This antibody was designed against a FeoA domain protein from an unclassified Methanothrix, whose sequence here is: MNSSGSVRGAGTPLALLPQGSEGIVKHVAADAVASGRLADIGLVPAARVRILISRPPGDLLVMVKQTRIALDREIAMKIIVKEDDAR
The starting antibody, heavy chain then light chain, each numbered sequentially from its own first residue, is: VH: EVQLVESGGGVVQPGGSLRLSCVASGFTSRFDLINWVRQAPGKGLEWVAFVLGDEPDIYYAESVRGRFTISRDDSKNTVFLQMDSLRPEDTAIYYCAKDRDFSSAIKFYNDIGHWGQGTLVTVSS VL: QSALTQPASVSGSPGQSITISCTGTTSDDDDLNSISWYQQHPGKAPKAIIFDVSKRQSGISNRFSGSKFGNTASLTISGLQAEDEADYYCAALTDDNETLFGGGTKVTVL

Predicted structure:
Amino acid sequence: MNSSGSVRGAGTPLALLPQGSEGIVKHVAADAVASGRLADIGLVPAARVRILISRPPGDLLVMVKQTRIALDREIAMKIIVKEDDAR
Amino acid sequence: EVQLVESGGGVVQPGGSLRLSCVASGFTSRFDLINWVRQAPGKGLEWVAFVLGDEPDIYYAESVRGRFTISRDDSKNTVFLQMDSLRPEDTAIYYCAKDRDFSSAIKFYNDIGHWGQGTLVTVSS
Amino acid sequence: QSALTQPASVSGSPGQSITISCTGTTSDDDDLNSISWYQQHPGKAPKAIIFDVSKRQSGISNRFSGSKFGNTASLTISGLQAEDEADYYCAALTDDNETLFGGGTKVTVL
């Protein structure tokens, strides 16, 4: 089931969101070092994140609170978001 | 230590074209974010464009979109800026500049840590 | 966000402290989360001095410090010296993923 997530509530990996879209972080399933680094920059539950560039196999470029971050795609697969309600 | 060397500047007529090169040394990551920043005579700094990644992800300032093309040849550690339909207001020193490199898995691209010495482009009216 | 405002000039005597302000315009996000500062001597390329509001670039004297309060970032130079005479630019990212520079501040050492 590849639902766009409107009714599931399970969330979508950040790496799978389309370029130009936004998500709200539900949880981060990365290892402790990566999770700590992500938390330091505000990528924690409830944070708003916008996809600036997403072109596999390259890194994801995202914006969080006016901070531009490139994420390894494997790490971005472990950041679970819900899409913005304004979709 | 990272070094960036620009070349290709010169004098060109309005409507003409010029191709700038930026050769990077002391650093070989394919995921570096490389900027072009320009400074008109007696004016401040203006960001122009950047390129990121192996399959280049590219973004342009509105003032140059459609006229300038940034590209990357990682085999030569070189970033190019092709400038077409040049106007007198494009006259500036063009700097090649690299964002700060952080850890391999999570990189922050909020500041420009390394600058070249610049190459002068003059578009005579 | 669409502009960063700096004073055109700031001056001080050797040994004094001076502060350069950098004020953004109001947006949906009122705080500047990341601000960088660049020093440019005449005829030279810019050099990074401060990143992430307050972190000094490697090799930069601890006489340079950065801070932020609300929508205004500040660069402070303590123990002002002749070699500090230069142009200083702040920079931030816009909501459109562009780097925005302030207009620059000329520092004069009297």
């Amino acid at each position: 089931m590849n639902s766009s997530g409107s009714v599931r509530g399970a969330g979508t990996p950040l790496a799978l969101l389309p370029q130009g879209s936004e998500g709200i972080v539900k949880h981060v399933a990365a290892d402790a070092v990566a999770s700590g680094r992500l938390a330091d920059i505000g990528l924690v539950p409830a944070a708003r994140v916008r996809i600036l560039i997403s072109r596999p196999p390259g890194d994801l470029l995202v914006m969080v609170k006016q901070t531009r971050i490139a994420l390894d795609r494997e790490i971005a697969m472990k950041i679970i978001v819900k899409e913005d309600d304004a979709r | 230590e990272v070094q960036l060397v620009e070349s290709g500047g010169g004098v060109v007529q309005p409507g003409g074209s010029l191709r700038l090169s930026c050769v990077a040394s002391g650093f070989t990551s394919r995921f570096d974010l490389i900027n072009w920043v320009r400074q008109a005579p007696g004016k401040g700094l203006e960001w122009v464009a950047f390129v990121l990644g192996d399959e280049p992800d590219i973004y342009y300032a509105e003032s140059v979109r459609g006229r300038f093309t940034i590209s990357r040849d990682d085999s030569k550690n070189t970033v190019f800026l092709q400038m077409d339909s040049l106007r007198p207001e494009d006259t500036a020193i063009y700097y090649c500049a690299k964002d700060r490199d952080f850890s391999s898995a999570i990189k922050f691209y909020n500041d420009i840590g390394h600058w070249g010495q610049g190459t002068l482009v003059t578009v005579s009216s | 966000q669409s502009a960063l405002t700096q004073p055109a000039s700031v001056s001080g005597s050797p040994g004094q402290s001076i502060t350069i302000s950098c004020t953004g315009t109001t947006s949906d996000d009122d705080d500047l989360n990341s601000i960088s500062w660049y020093q440019q001597h005449p005829g030279k390329a810019p050099k990074a001095i401060i990143f992430d509001v307050s972190k000094r670039q490697s090799g930069i004297s601890n006489r340079f410090s950065g801070s932020k309060f609300g929508n205004t970032a500040s660069l402070t130079i303590s123990g002002l010296q002749a070699e500090d005479e230069a142009d200083y630019y702040c920079a931030a990212l816009t909501d459109d993923n562009e780097t925005l520079f302030g207009g620059g501040t000329k520092v004069t050492v009297l």
Every structure, contact and ranking described below is a structure prediction model's opinion of the interface, not a laboratory measurement.

Step 1 made one substitution, Y to W at position 109 of the heavy chain, and it was predicted to be harmful, so the starting design remained the baseline, the best design so far. Position 109 lies in CDR-H3, the third and most variable of the heavy chain's target-facing loops. Tryptophan is larger than tyrosine and lacks its hydroxyl group. The model could not place either version reliably on the target, however, so no contacts were available to explain the drop.

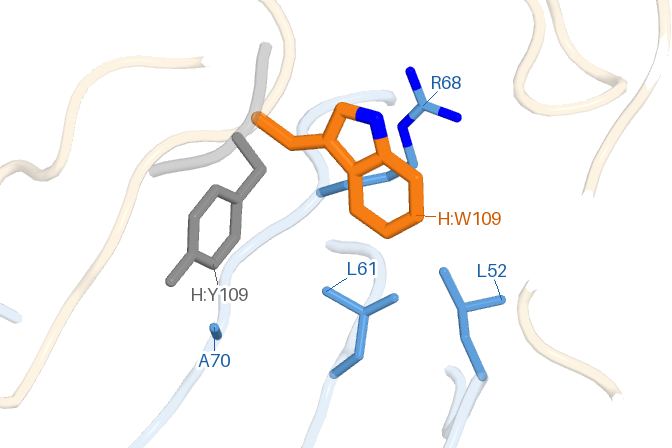
Y to W at heavy position 109, with the old side chain in gray, the new one in orange and target residues L52, L61, R68 and A70 in blue. These views use one predicted model apiece and draw its polar contacts as dashes; the text counts only contacts that most of the models share.

Step 2 replaced D with G at position 95 of the light chain, in CDR-L3, and the prediction called it harmless. With no gain, the baseline stayed as it was. The substitution removed a negative charge and the whole side chain. Again neither version had a trustworthy placement, so the result says only that the model did not miss the aspartate in this context.

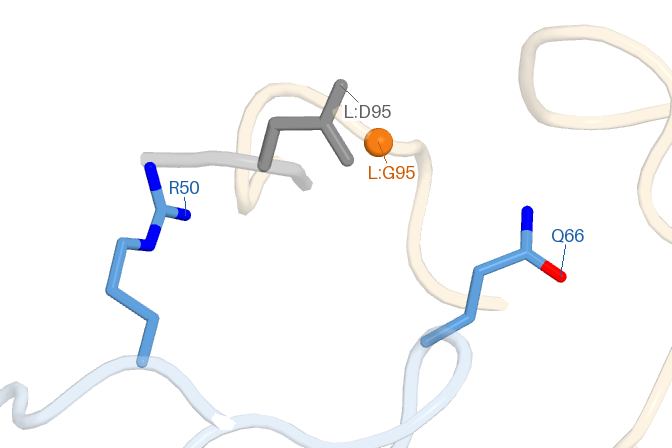
D to G at light position 95, shown near target residues R50 and Q66.

Step 3 paired S to L at heavy position 103, in CDR-H3, with L to F at light position 93, in CDR-L3. The pair came out behind in the prediction and was dropped. Both substitutions added bulk, one of them replacing a small polar residue with a greasy one. Without a dependable placement before or after, neither could be singled out as the cause.

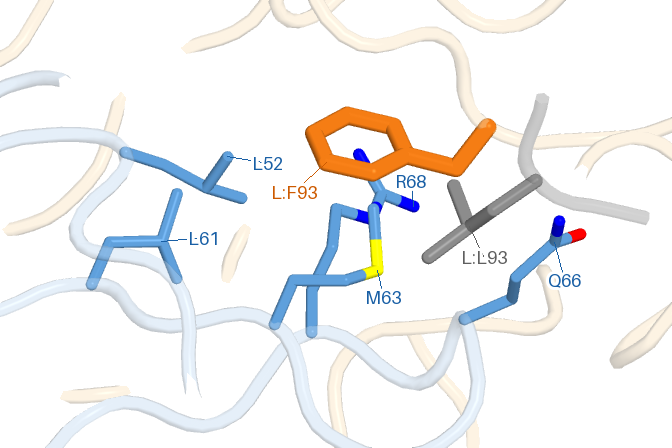
L to F at light position 93, shown with target residues L52, L61, M63, Q66 and R68.

Step 4 combined F to Y at heavy position 102, in CDR-H3, with N to Q at light position 33, in CDR-L1. Predicted affinity rose, and the pair became the new baseline. The model now gave the antibody a definite position on the target. Heavy Y102 rested against the target's A70, while light Q33 lay along K65 and Q66, its backbone hydrogen-bonding to Q66. Glutamine's longer polar side chain probably suits that polar stretch, but the two substitutions were never tested apart, so the credit is shared.

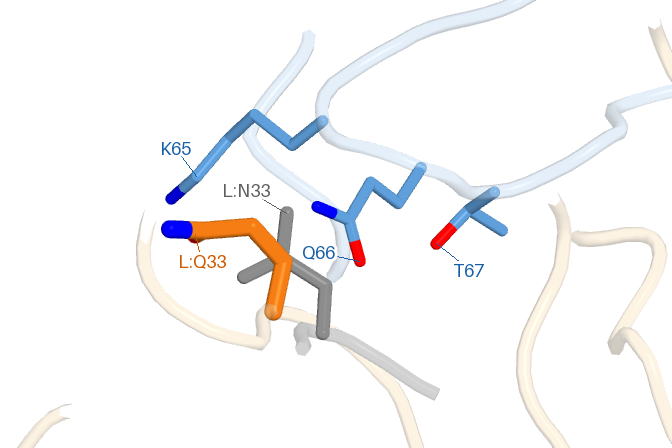
N to Q at light position 33, shown with target residues K65, Q66 and T67.

Step 5 tried F to L at heavy position 31, in CDR-H1, together with N to F at light position 97, in CDR-L3. Predicted affinity fell, and the baseline was kept. In the baseline, heavy F31 lay against the target's D59, and light N97 touched L52 and R68 while also hydrogen-bonding to R68. With both changed, the model lost its confident placement. Phenylalanine cannot make a side-chain hydrogen bond as asparagine can, which may be part of the reason, though the loss of the aromatic ring at heavy 31 could matter as much.

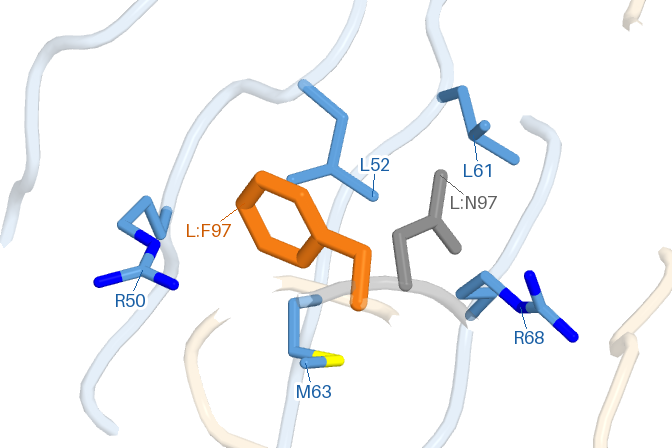
N to F at light position 97, shown with target residues R50, L52, L61, M63 and R68.

Step 6 changed L to I at light position 93 and nothing else. It came out ahead in the prediction and was carried forward. The leucine had touched the target's M63, Q66, T67 and R68; the isoleucine kept only M63 and R68. Elsewhere, heavy Y109 picked up a contact with L61. A shorter contact list does not explain a gain, so the lesson is simply that isoleucine was preferred here, with its nonpolar character still facing M63.

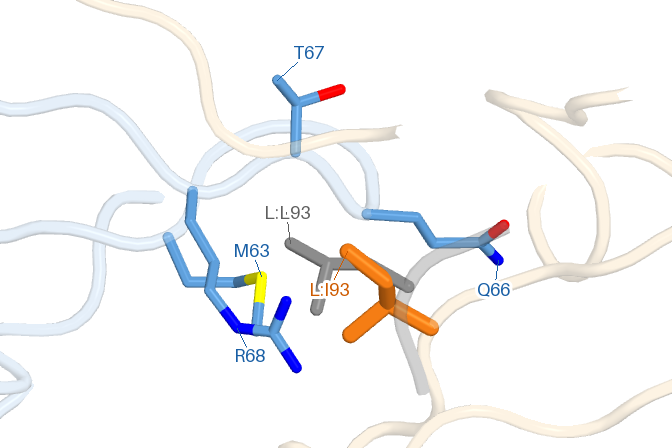
L to I at light position 93, shown with target residues M63, Q66, T67 and R68.

Step 7 paired K to I at heavy position 107, in CDR-H3, with E to D at light position 98, in CDR-L3. Together they were predicted to be harmless, and the baseline did not change. Heavy 107 held the target's A70 through a hydrogen bond between the two backbones, which survived the loss of lysine's charge. Light 98 made only a marginal contact with R68 before and after, and aspartate kept the negative charge. The likely reason for the tie is that neither position relied much on the part of the side chain that changed. Small shifts nearby, with heavy F108 gaining I69 and heavy I106 losing I75, left the ranking level.

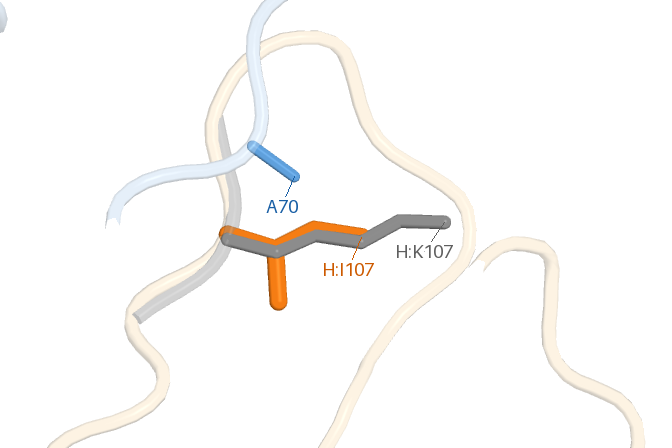
K to I at heavy position 107, shown with target residue A70.

Step 8 swapped S for A at light position 34, in CDR-L1, and made no real difference to predicted affinity; the serine stayed in the baseline. Serine had rested on the target's Q66 and hydrogen-bonded to T67. Alanine, with no hydroxyl, lost that bond but still touched Q66. The bond to T67 therefore appears to have counted for little in the model's ranking.

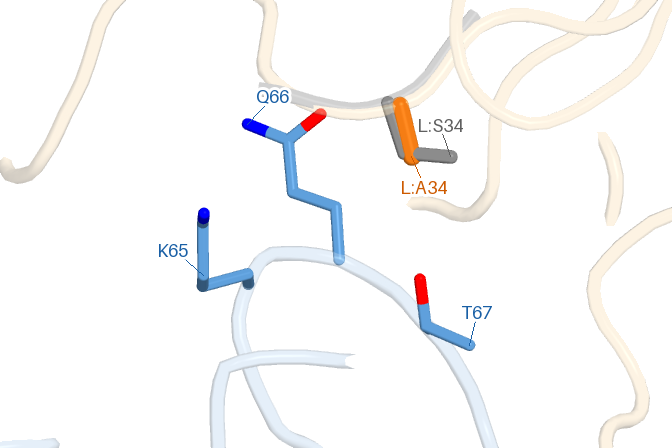
S to A at light position 34, shown with target residues K65, Q66 and T67.

Step 9 made the substitution L to I at heavy position 52, in CDR-H2, which was predicted to be helpful and joined the baseline. Leucine had touched the target's I53 and L61; isoleucine kept L61 alone. At the same time, heavy E55 came into contact with the target's R55. Their opposite charges make that a favorable neighbor and may account for some of the gain, though isoleucine's own contacts do not.

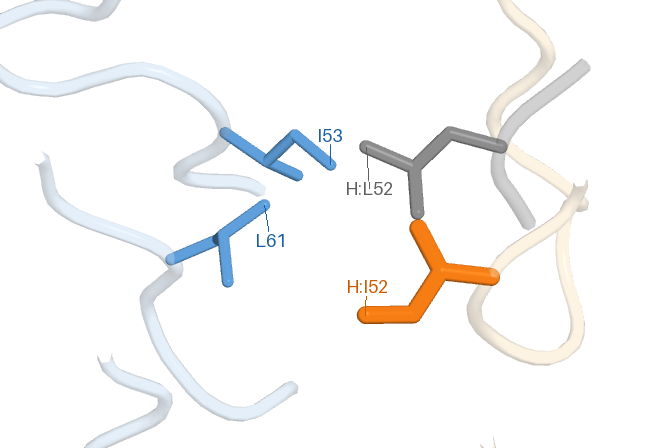
L to I at heavy position 52, shown with target residues I53 and L61.

Step 10 joined F to Y at heavy position 31 with D to A at heavy position 57, in CDR-H2. The double change came out behind in the prediction, and the baseline held. Heavy F31 had rested on the target's D59 and A70, contacts the tyrosine did not keep. Heavy D57 had touched I53 and formed a salt bridge, an attraction between opposite charges, with the target's R55. Alanine still reached I53 but carried no charge to pair with the arginine. Either loss could have lowered the ranking.

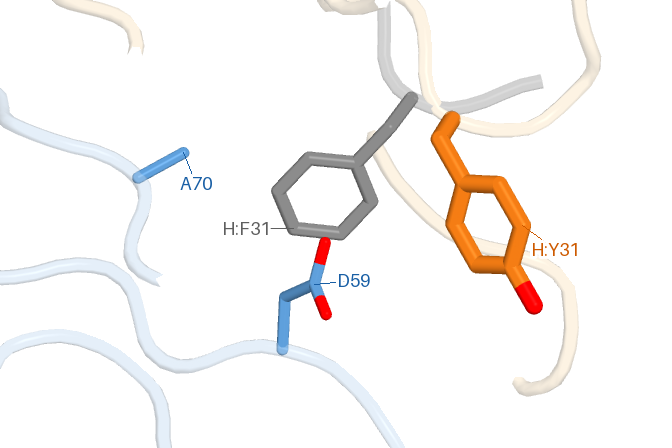
F to Y at heavy position 31, shown with target residues D59 and A70.

Step 11 put F in place of Y at heavy position 102 and F in place of S at light position 34. Predicted affinity fell sharply, and neither substitution was kept. The confident placement disappeared altogether. Heavy Y102 had only grazed the target's R37, whereas light S34 sat against Q66, with its backbone hydrogen-bonding there. Alanine had been tolerated at light 34, so phenylalanine's much greater size is a plausible culprit, but the pairing leaves this unproven.

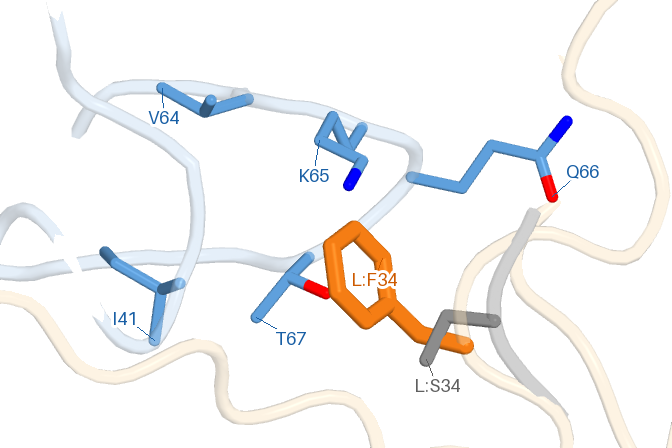
S to F at light position 34, laid onto the earlier design's pose, with target residues I41, V64, K65, Q66 and T67.

Step 12 combined L to I at heavy position 33, in CDR-H1, with D to E at light position 31, in CDR-L1. The pair was predicted to be helpful and became the baseline. Both substitutions were conservative, and both direct contacts persisted: heavy 33 against the target's R68, and the backbone of light 31 hydrogen-bonding to Q66. The changes came elsewhere. Heavy F31 and I52 now reached I53, and the backbone of heavy E55 hydrogen-bonded to R55, although its earlier packing there was gone. Heavy A105 lost a backbone-to-backbone bond with D72, and heavy I106 lost L71. This mixed exchange does not show which substitution helped.

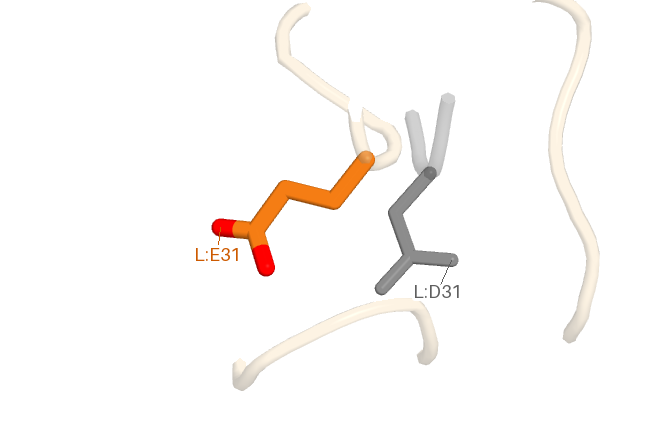
D to E at light position 31, with no target residue close enough to be drawn.

Step 13 tested S to V at heavy position 103 with K to R at heavy position 107. It came out behind in the prediction and was set aside. Heavy 103 had no lasting contact with the target in either version. Arginine at 107 kept the backbone bond to A70 and even added side-chain contact with it. The contacts do not explain the decline.

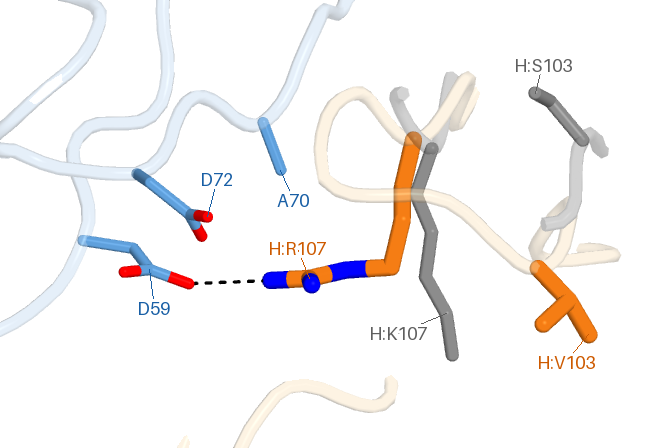
K to R at heavy position 107 and S to V at heavy position 103, shown with target residues D59, A70 and D72.

Step 14 brought together R to G at heavy position 100, in CDR-H3, and S to V at heavy position 103. This pair, too, was predicted to be harmful, and the baseline stood. Neither position touched the target steadily before or after, so any effect was indirect. Heavy I33 lost R68 and heavy N110 lost a hydrogen bond to T67, while heavy Y109 gained A70 and light S34 gained a bond to T67. The lost contacts may have outweighed the new ones.

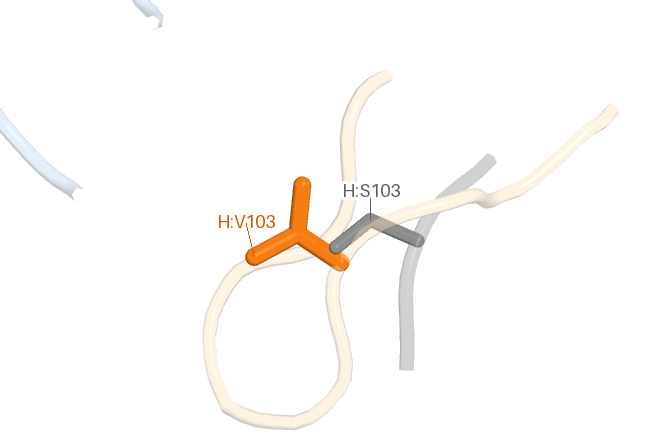
S to V at heavy position 103, with no target residue close enough to be drawn.

Step 15 exchanged D for N at heavy position 57 and A for L at heavy position 105, in CDR-H3. The prediction was strongly unfavorable, so the baseline remained. Asparagine still touched the target's I53, but being uncharged, it lost the salt bridge with R55, a likely contributor. Leucine at 105 gave up R37 for a marginal contact with D72. On the light chain, S34 lost its backbone bond to Q66 and I93 lost M63; heavy Y109's new contact with A70 did not compensate.

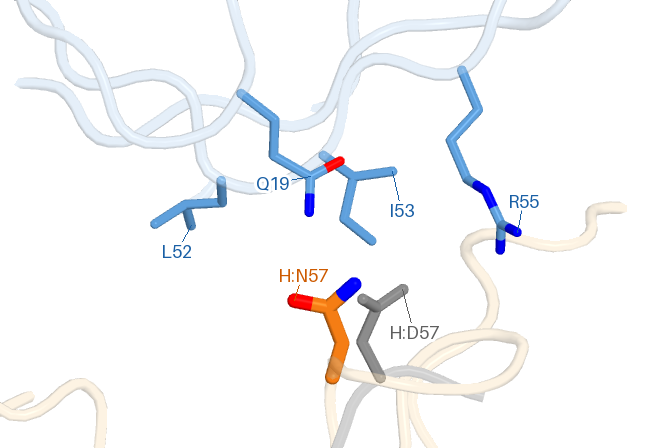
D to N at heavy position 57, shown with target residues Q19, L52, I53 and R55.

Step 16 set A to L at heavy position 105 beside K to R at heavy position 107. Predicted affinity fell, and the baseline was unchanged. Arginine at 107 formed a new salt bridge with the target's D59 and kept the backbone bond to A70, yet the design still ranked lower. Leucine at 105 spread faint contacts over R37, A70, L71, D72 and I75 where alanine had sat firmly on R37. Leucine's extra bulk may fit poorly there.

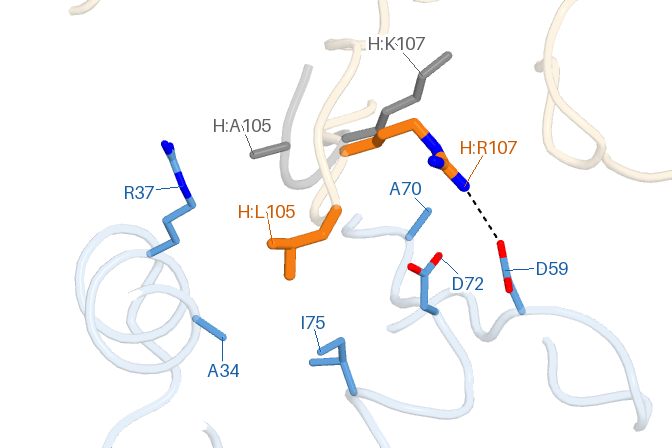
K to R at heavy position 107 and A to L at heavy position 105, shown with target residues A34, R37, D59, A70, D72 and I75.

Step 17 matched Y to V at heavy position 59, in CDR-H2, with I to D at light position 93. The pair was predicted to be very harmful and was rejected. The model no longer placed the antibody with confidence. Heavy Y59 had made only slight contact with the target's L52, while light I93 had rested on M63 and R68. A charged aspartate is a poor match for nonpolar M63, which may explain much of the fall, though the loss of the tyrosine cannot be excluded.

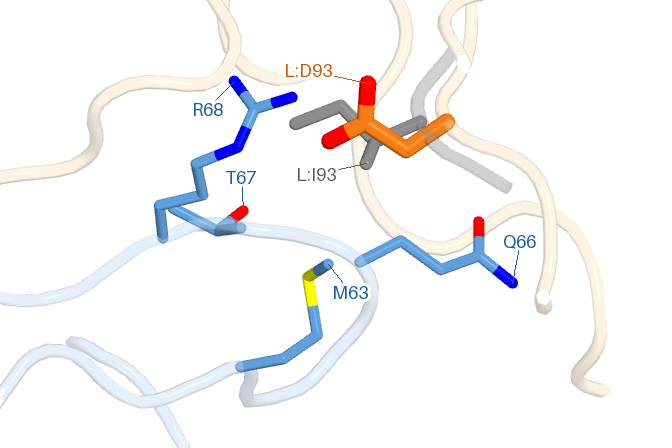
I to D at light position 93, laid onto the earlier design's pose, with target residues M63, Q66, T67 and R68.

Step 18 coupled F to Y at heavy position 50, in CDR-H2, with S to N at light position 27, in CDR-L1. It came out far behind in the prediction, leaving the baseline in place. Tyrosine kept the contact with the target's R68 and added a hydrogen bond to it, while light 27 had no steady contact either way. Heavy I106, however, lost R37 and I41. That loss fits the poorer ranking, but how these substitutions caused it is unclear.

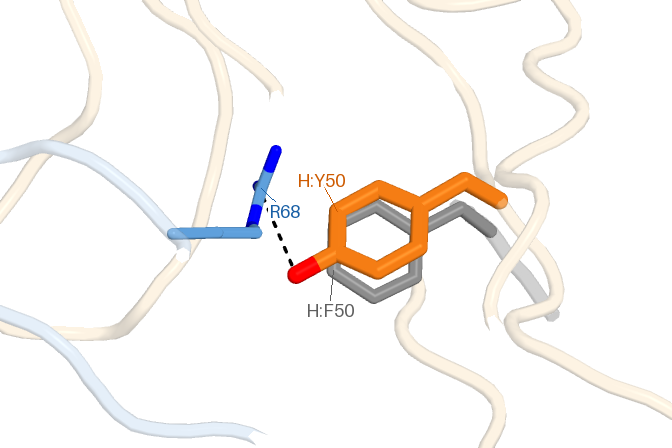
F to Y at heavy position 50, shown with target residue R68.

The best design overall was the baseline set at step 12, predicted to be far better than the start, with a moderately confident interface. It carries heavy L33I, L52I and F102Y and light D31E, N33Q and L93I: VH: EVQLVESGGGVVQPGGSLRLSCVASGFTSRFDIINWVRQAPGKGLEWVAFVIGDEPDIYYAESVRGRFTISRDDSKNTVFLQMDSLRPEDTAIYYCAKDRDYSSAIKFYNDIGHWGQGTLVTVSS VL: QSALTQPASVSGSPGQSITISCTGTTSDDDELQSISWYQQHPGKAPKAIIFDVSKRQSGISNRFSGSKFGNTASLTISGLQAEDEADYYCAAITDDNETLFGGGTKVTVL

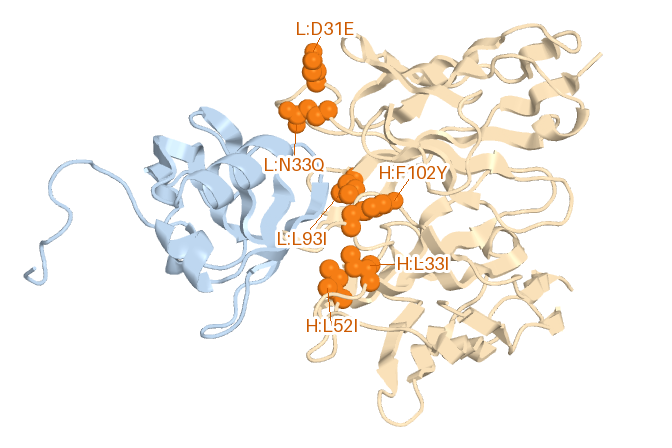
The whole final complex, with the target in pale blue, the antibody in pale orange, and the side chains that differ from the start as orange spheres.

Taken together, the predictions favor a binder that meets this target's nonpolar strands with greasy side chains and its arginines with acids. On the heavy chain, F31 and I52 covered I53 and L61, I106 covered L38 and I41, and F108 reached I69. Isoleucine beat leucine at heavy 52 and light 93 when each was changed alone; at heavy 33 it was favored only alongside another change. Aspartate suited heavy 57, opposite the target's R55, since both uncharged replacements ranked lower, though always in pairs. Heavy D99 formed a salt bridge with R68 in the final model but was never varied.

Along K65 to T67, the predictions favor polar light-chain residues and backbone hydrogen bonds: Q33, a small residue at 34, and E31, whose backbone does the bonding. Asparagine at light 97 and tyrosine at heavy 109 are worth keeping, the latter on firmer evidence because tryptophan was tested alone. Heavy 107 worked through its backbone, so its side chain offers little obvious to gain. The changes to avoid are a charge at light 93, bulk at light 34 or heavy 105, and the loss of phenylalanine at heavy 31 or 50, all cautions drawn from paired substitutions and therefore provisional.